Scientist: The binder covers a mostly helical surface of a bacterial YwqJ-like deaminase, with loops at its edges. It is an 89-residue minibinder.

The target sequence is: MGQDASGLFSGTRGSANSPYHRDAKVMQSRVKEWAIGEKERLGKKSERQKDQFNTATIVYDNESGRYFYGRNGGVFQENDLRNPQIFGENGVLPPKSLNKYDLGNCAEVHAINKALNSGAKMENLFIFTIHTTPKSFGQPKPACQNCTHAFKGRIQKNHTGWTE

The starting binder is: QSNAEIMRQIHRFADQILQIKGQLEAIAAAGGQSAAAQRQRRMLQQRIRMLRRMIRMYLRMLENAPDNSDQRQLQIRDARGILRALNAL

Backbone model:
């Protein structure tokens, strides 16, 4: 009893394997490998987007057992459907950016937006964010001020921490 | 074979182990007492053992790679973490 809060999920695959999937080291390794492939993909499509790529996030939905991946700027660069829980009138993003970066530009927003669009609930999400720049590749990165405001206290776990 | 390809294979083997563990859980949930079910259970457990050996072999490939980069050292640590997480199931 203690793997994923109760051992069983209604209508989900929240099995005894969930502790593996939400493990920080597993999630870190998965997002590192995704980021290598994403950097290669971007290099074939847009050197500008590849050069701007500096952050990647993996999301695990503990209810569905699915992973979702995102990068900085990805919601806008990929023209993904913007989920109203994040971007809408009552969405969790602050009304004005709390730093020098545009709202919704962090990798966490991109990956969580995908999860919510697939039917996930924020309270079931585990996330891990890394730097993808060469010297810091794969190192854990805390959420920026905008993402901290948006997601702290609303998702189950951010393995890589928050910024005050 | 690049270190990234090695890590992708390690994740693929780990995912296969988890899929097989789901199959074992399904056999147990269905009662799992017949001779046929017991034979299937033993076969699936043998496949898990083989997949664990594959992961350890690929981990040795990382450990023995001539590359001495910080990224390789982190990948070795990651692969050991994957094995630890699998063993904790």
């Amino acid at each position: 009893m203690g793997q994923d809060a109760s051992g069983l999920f209604s209508g989900t695959r929240g099995s005894a394997n969930s502790p593996y999937h939400r493990d920080a080291k597993v999630m870190q390794s998965r997002v590192k490998e995704w980021a290598i492939g994403e950097k290669e993909r971007l290099g074939k499509k847009s050197e500008r987007q590849k050069d701007q790529f500096n952050t990647a996030t993996i999301v695990y939905d503990n209810e569905s057992g699915r992973y979702f991946y995102g990068r900085n700027g990805g919601v806008f660069q990929e023209n993904d459907l913007r989920n109203p829980q994040i971007f809408g009138e009552n969405g969790v993003l602050p009304p004005k950016s709390l730093n020098k970066y545009d709202l919704g530009n962090c990798a966490e927003v991109h990956a969580i937006n995908k999860a919510l669009n697939s039917g996930a609930k924020m309270e079931n999400l585990f996330i891990f964010t890394i730097h993808t720049t060469p010297k810091s590749f794969g190192q854990p990165k805390p959420a920026c001020q905008n993402c901290t405001h948006a997601f702290k206290g609303r998702i189950q776990k951010n393995h890589t921490g928050w910024t005050e | 074979q690049s270190n990234a390809e090695i890590m992708r294979q390690i994740h693929r083997f780990a995912d296969q182990i988890l899929q097989i563990k789901g199959q074992l859980e399904a056999i147990a949930a269905a009662g799992g007492q017949s001779a046929a079910a017991q034979r299937q259970r033993r076969m699936l457990q043998q496949r898990i053992r083989m997949l664990r050996r594959m992961i350890r072999m690929y981990l040795r490939m990382l450990e023995n790679a001539p590359d001495n980069s910080d990224q390789r050292q982190l990948q070795i640590r990651d692969a050991r973490g994957i094995l630890r997480a699998l063993n904790a199931l």

Colleague: Every structure and binding outcome here is a computed prediction, with nothing measured. Each step changes the template, meaning the best design so far, and is compared with it.

Scientist: Binder Gln71, in helix 3, grazes target Ile36 and Phe137. What happens to affinity with Gln71Lys?

Colleague: Predicted affinity holds steady, so the template stays. Lysine still brushes target Ile36, and one long polar side chain probably serves much like another here.

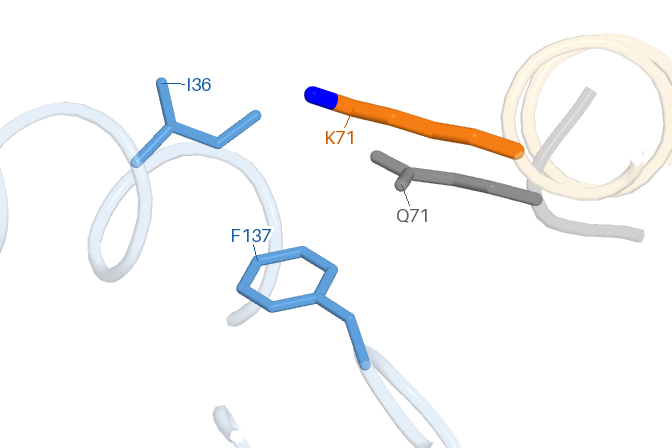
Gln71Lys, with the old side chain gray, the new one orange, and target Ile36 and Phe137 blue. Here and below, any dashes link polar atoms that lie close in one sampled model; the discussion ignores those that don't recur across predictions.

Scientist: Binder Ile82, also in helix 3, rests against target Tyr20. Is Ile82Met likely to reinforce the interaction?

Colleague: No, it is predicted to undermine it, and isoleucine stays. No reliable bound arrangement emerges. A compact, branched side chain may fit beside the ring better than a longer one.

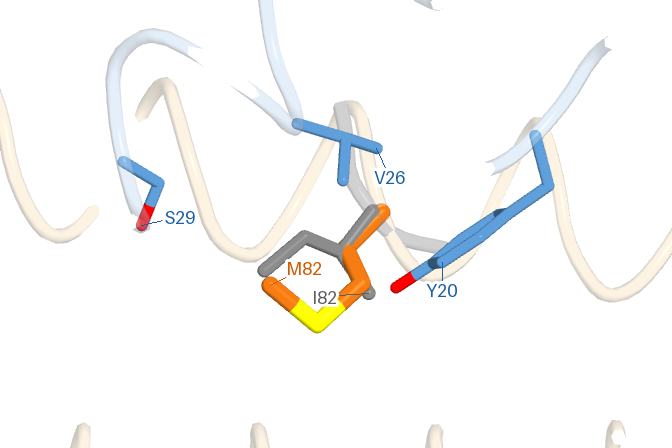
Ile82Met, overlaid on the template's pose, with target Tyr20, Val26 and Ser29.

Scientist: One turn along, binder Leu86 also leans on target Tyr20. How does Leu86Trp fare against the template?

Colleague: It fares worse in the prediction and is dropped. Its placement is uncertain, but tryptophan may be too bulky for the space leucine fills.

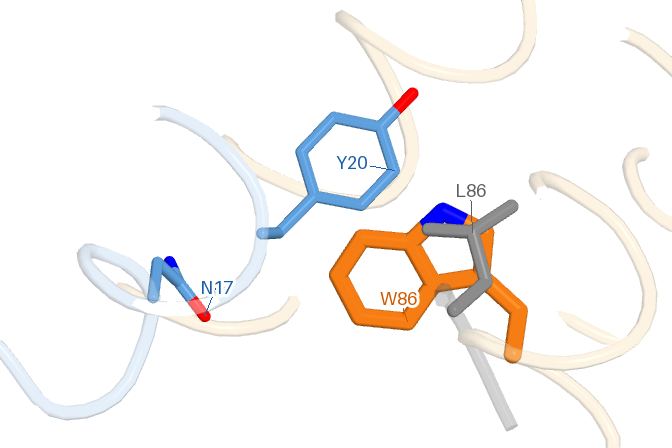
Leu86Trp, overlaid on the template's pose, with target Asn17 and Tyr20.

Scientist: In helix 1, binder Met7 lies against target Glu33. Met7Asn would impair recognition. True?

Colleague: True, predicted recognition suffers, so methionine stays. The variant has no convincing docked position. Short, polar asparagine probably cannot cover the glutamate's carbon stem as methionine can.

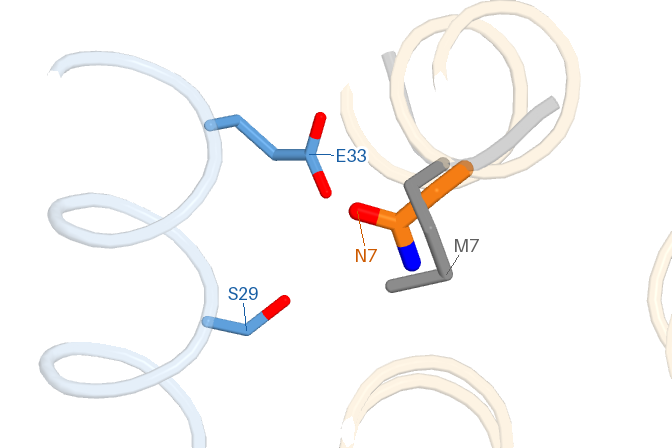
Met7Asn, overlaid on the template's pose, with target Ser29 and Glu33.

Scientist: Back at binder Gln71, with its light touch on target Ile36 and Phe137, does Gln71Val strengthen or weaken the complex?

Colleague: It greatly strengthens the modelled complex and enters the template. Valine only grazes the same pair, but the binder shifts. Its Gln75 now lies against target Glu33, and its Asp78 hydrogen-bonds to target Ser29. Meanwhile, binder Leu18 loses its packing and backbone hydrogen bond with target Asn17, and binder Leu89 comes off target Tyr20. A small nonpolar residue may suit this hydrophobic edge better than glutamine or lysine, letting helix 3 settle differently.

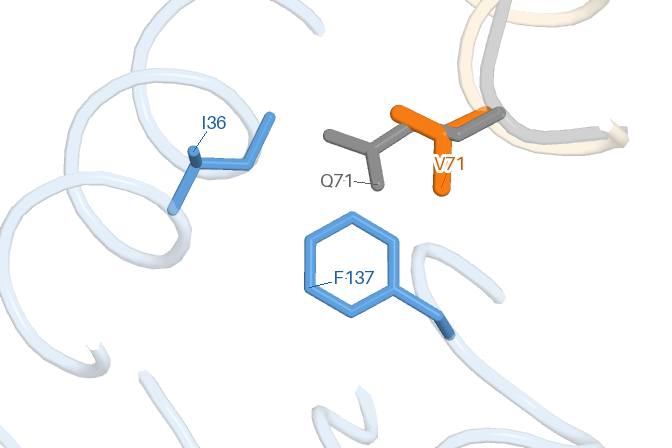
Gln71Val, with the earlier binder overlaid on the new pose, beside target Ile36 and Phe137.

Scientist: Binder Glu25, in helix 1, skims target Gly14 and Ser15. What does Glu25Asp do to affinity?

Colleague: Computed affinity is about the same, and the template stands. The binder shifts, and the shorter aspartate makes no lasting contact, suggesting that the original touch adds little.

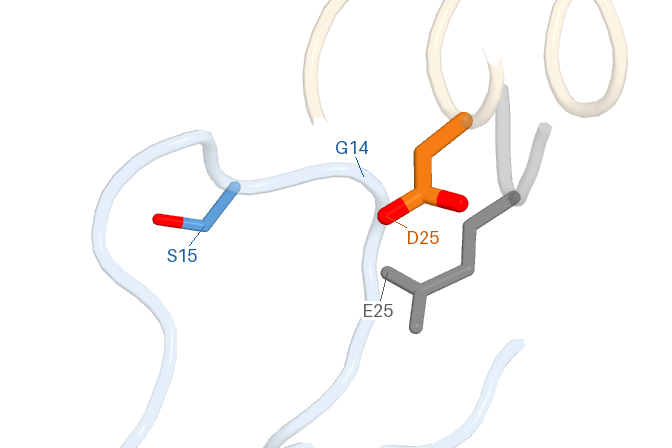
Glu25Asp with target Gly14 and Ser15.

Scientist: Binder Gln19, in the same helix, sits against target Leu8. Would Gln19Asp reinforce the interaction?

Colleague: No, the prediction leaves it much as it is, so glutamine stays. The pose moves and aspartate just reaches target Thr12. The leucine contact seems dispensable.

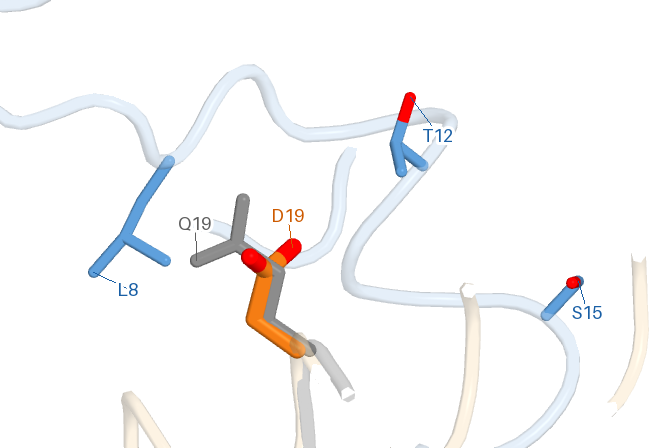
Gln19Asp with target Leu8, Thr12 and Ser15.

Scientist: Gln19Met puts a nonpolar side chain in place of that glutamine beside target Leu8. How does it fare?

Colleague: About equally in predicted binding, leaving the template unchanged. Methionine finds no steady partner. With amide, acid and nonpolar side chains performing alike, this position probably contributes little.

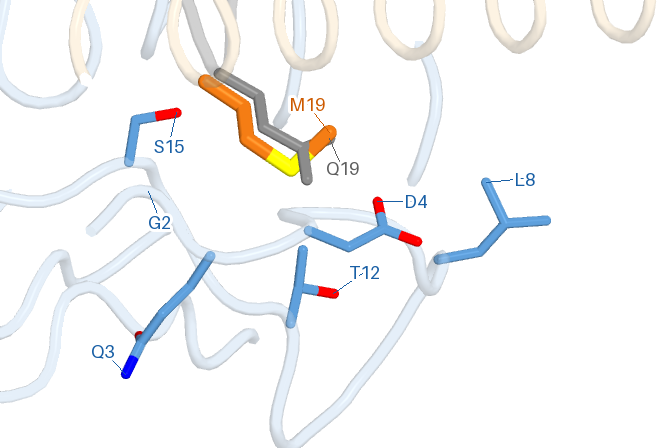
Gln19Met with target residues including Leu8, Thr12 and Ser15.

Scientist: Binder Met7 still rests on target Glu33. Is it true that Met7Asp would impair recognition?

Colleague: True, and severely in the prediction, so it is set aside. No dependable pose emerges. Like asparagine, aspartate probably gives up methionine's packing, and its negative charge may also repel the glutamate.

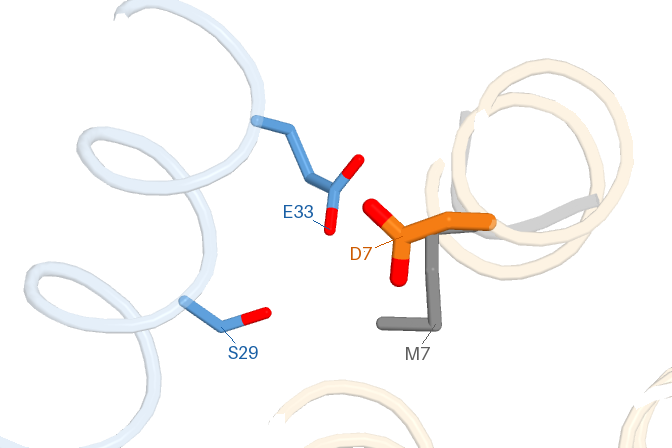
Met7Asp, overlaid on the template's pose, with target Ser29 and Glu33.

Scientist: Binder His11, in helix 1, hydrogen-bonds to target Ser29 and nestles against both it and Arg30. Does His11Gln strengthen or weaken the complex?

Colleague: It sharply weakens the predicted complex, and histidine stays. The variant cannot be placed with confidence. Glutamine can form hydrogen bonds too, so the flat ring's shape may matter as much as its polarity.

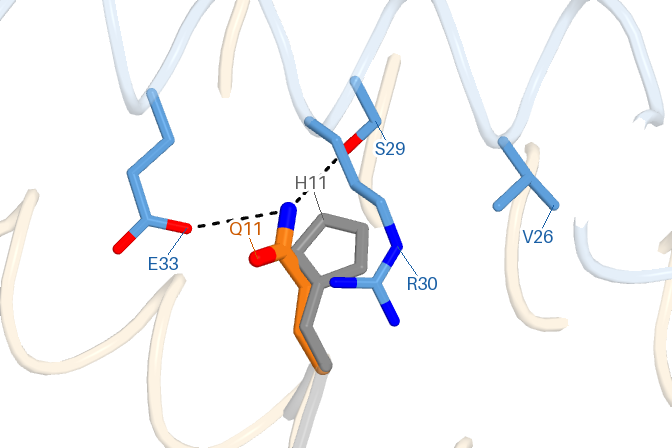
His11Gln with target Val26, Ser29, Arg30 and Glu33.

Scientist: Binder Gly22, further along helix 1, scarcely meets target Gly14 and Ser15. What happens to affinity with Gly22His?

Colleague: Predicted affinity rises, and His22 joins Val71 in the template. Histidine has no steady target contact, and the pose shifts to bring binder Arg77 near target Lys32, both positive. These contacts don't explain the gain. Replacing flexible glycine may simply steady the helix.

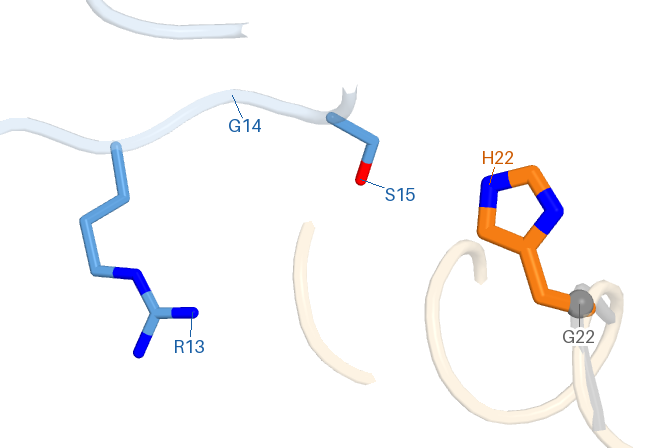
Gly22His with target Arg13, Gly14 and Ser15.

Scientist: Binder Leu18, in helix 1, presses against target Tyr20 and His21. Is Leu18Val likely to reinforce the interaction?

Colleague: Yes, it is predicted to, and Val18 is carried forward. Valine contacts the same two residues, so the cause is unclear, though its smaller size may fit more comfortably against their rings.

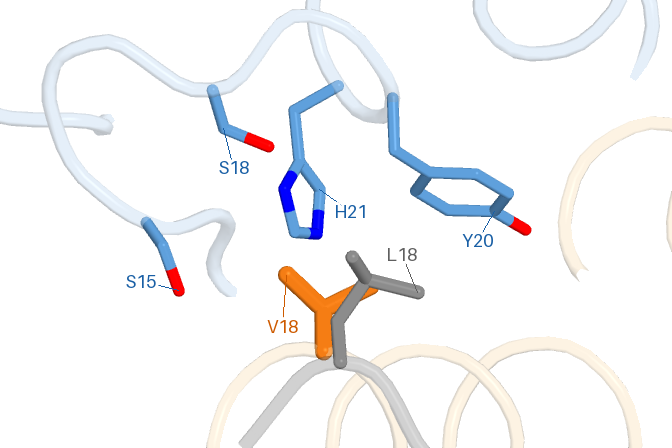
Leu18Val with target Ser15, Ser18, Tyr20 and His21.

Scientist: Binder His11 retains its hydrogen bond to target Ser29 and its packing against Ser29 and Arg30. How does His11Asp compare with the template?

Colleague: It is predicted to fare far worse and is discarded, with no trustworthy pose. An acid might seem a good partner for the arginine, but aspartate, like glutamine, lacks the ring that probably lets histidine pack and hydrogen-bond at once.

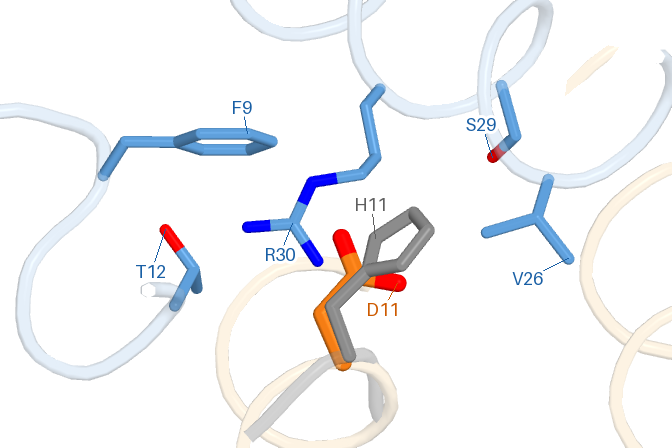
His11Asp, overlaid on the template's pose, with target residues including Val26, Ser29 and Arg30.

Scientist: Binder Ile82 now only brushes target Tyr20 and Ser29. Ile82Tyr would impair recognition. True?

Colleague: True, modelled recognition is badly impaired, so isoleucine remains. The binding arrangement becomes uncertain. Together with methionine's result, this suggests little room for longer side chains, even where existing contact is light.

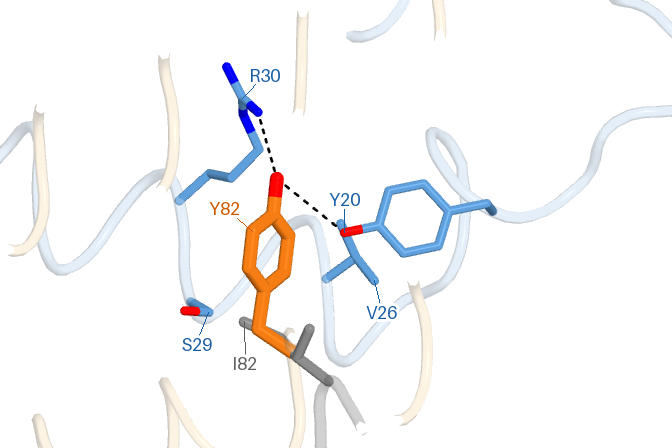
Ile82Tyr with target Tyr20, Val26, Ser29 and Arg30.

Scientist: Binder Gln75, in helix 3, lies against target Glu33 and hydrogen-bonds to it. Does Gln75Asn make the complex stronger or weaker?

Colleague: Much weaker, by prediction, and glutamine is kept. Asparagine hydrogen-bonds to target Lys32 instead. Binder Ile82 and Leu89 gain packing against target Tyr20, and binder Asp78 is no longer close to the like-charged target Glu33, yet these do not compensate. Glutamine's extra carbon probably supplies the reach needed to engage that glutamate.

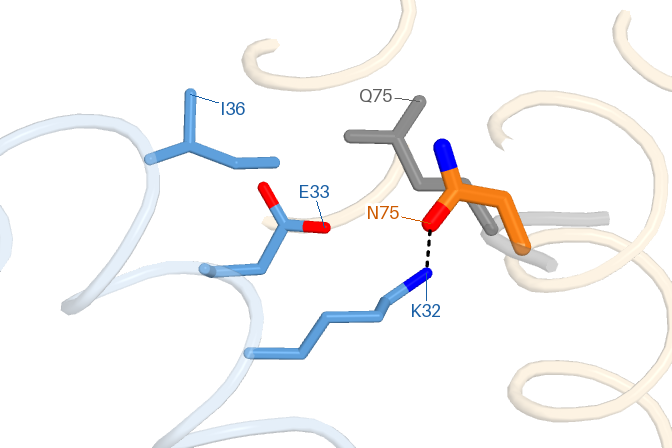
Gln75Asn with target Lys32, Glu33 and Ile36.

Scientist: Binder Asp78, in helix 3, sits against target Ser29 and Lys32, with a hydrogen bond to the serine and a salt bridge to the lysine. It also lies near negative target Glu33. What happens to affinity with Asp78Gln?

Colleague: Expected affinity falls steeply, so aspartate stays. The pose shifts, and glutamine still touches target Ser29 but hydrogen-bonds to target Gln28. Binder Leu74 now meets target Lys32, and binder Ile82 meets target Tyr20. Losing the salt bridge and the serine hydrogen bond probably outweighs both the added packing and any relief from repulsion.

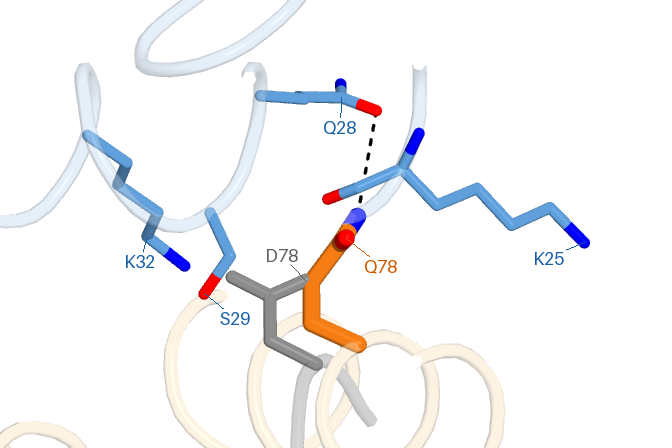
Asp78Gln with target Lys25, Gln28, Ser29 and Lys32.

Scientist: Which design is best overall?

Colleague: The template carrying Leu18Val, Gly22His and Gln71Val. It is predicted to bind far better than the start, with a confidently modelled interface.

Its sequence is: QSNAEIMRQIHRFADQIVQIKHQLEAIAAAGGQSAAAQRQRRMLQQRIRMLRRMIRMYLRMLENAPDNSDVRQLQIRDARGILRALNAL

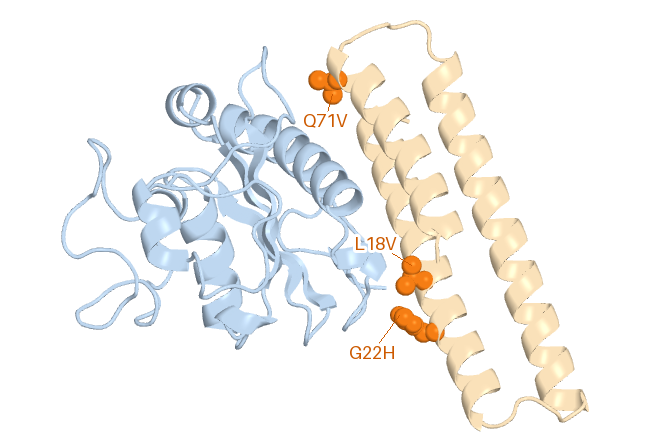
The whole final complex, with the target pale blue, the binder pale orange, and side chains that differ from the start as orange spheres.

Scientist: What does this target want from a binder?

Colleague: The predictions favor well-fitted contacts along target Ser29, Arg30, Lys32 and Glu33. Binder helix 1 supplies long, nonpolar Met7 against the glutamate and the His11 ring against the serine and arginine. Helix 3 supplies Gln75, an amide long enough to reach the glutamate, and Asp78, an acid pairing with the lysine and serine. Binder Asp15 adds a salt bridge to target Arg30 and a hydrogen bond to target His21, though no step tests it.

Around target Tyr20, they favor modestly sized nonpolar side chains: binder Val18, Ile82 and Leu86, alongside the untested Ala14 and Ala85. At the edges, they prefer valine at binder position 71 and histidine over glycine at 22, while 19 and 25 tolerate the changes tried.

In the binder, they argue against short polar residues at 7, longer or bulkier ones at 82 and 86, losing the ring at 11, shortening the amide at 75, and trading the acid at 78 for glutamine.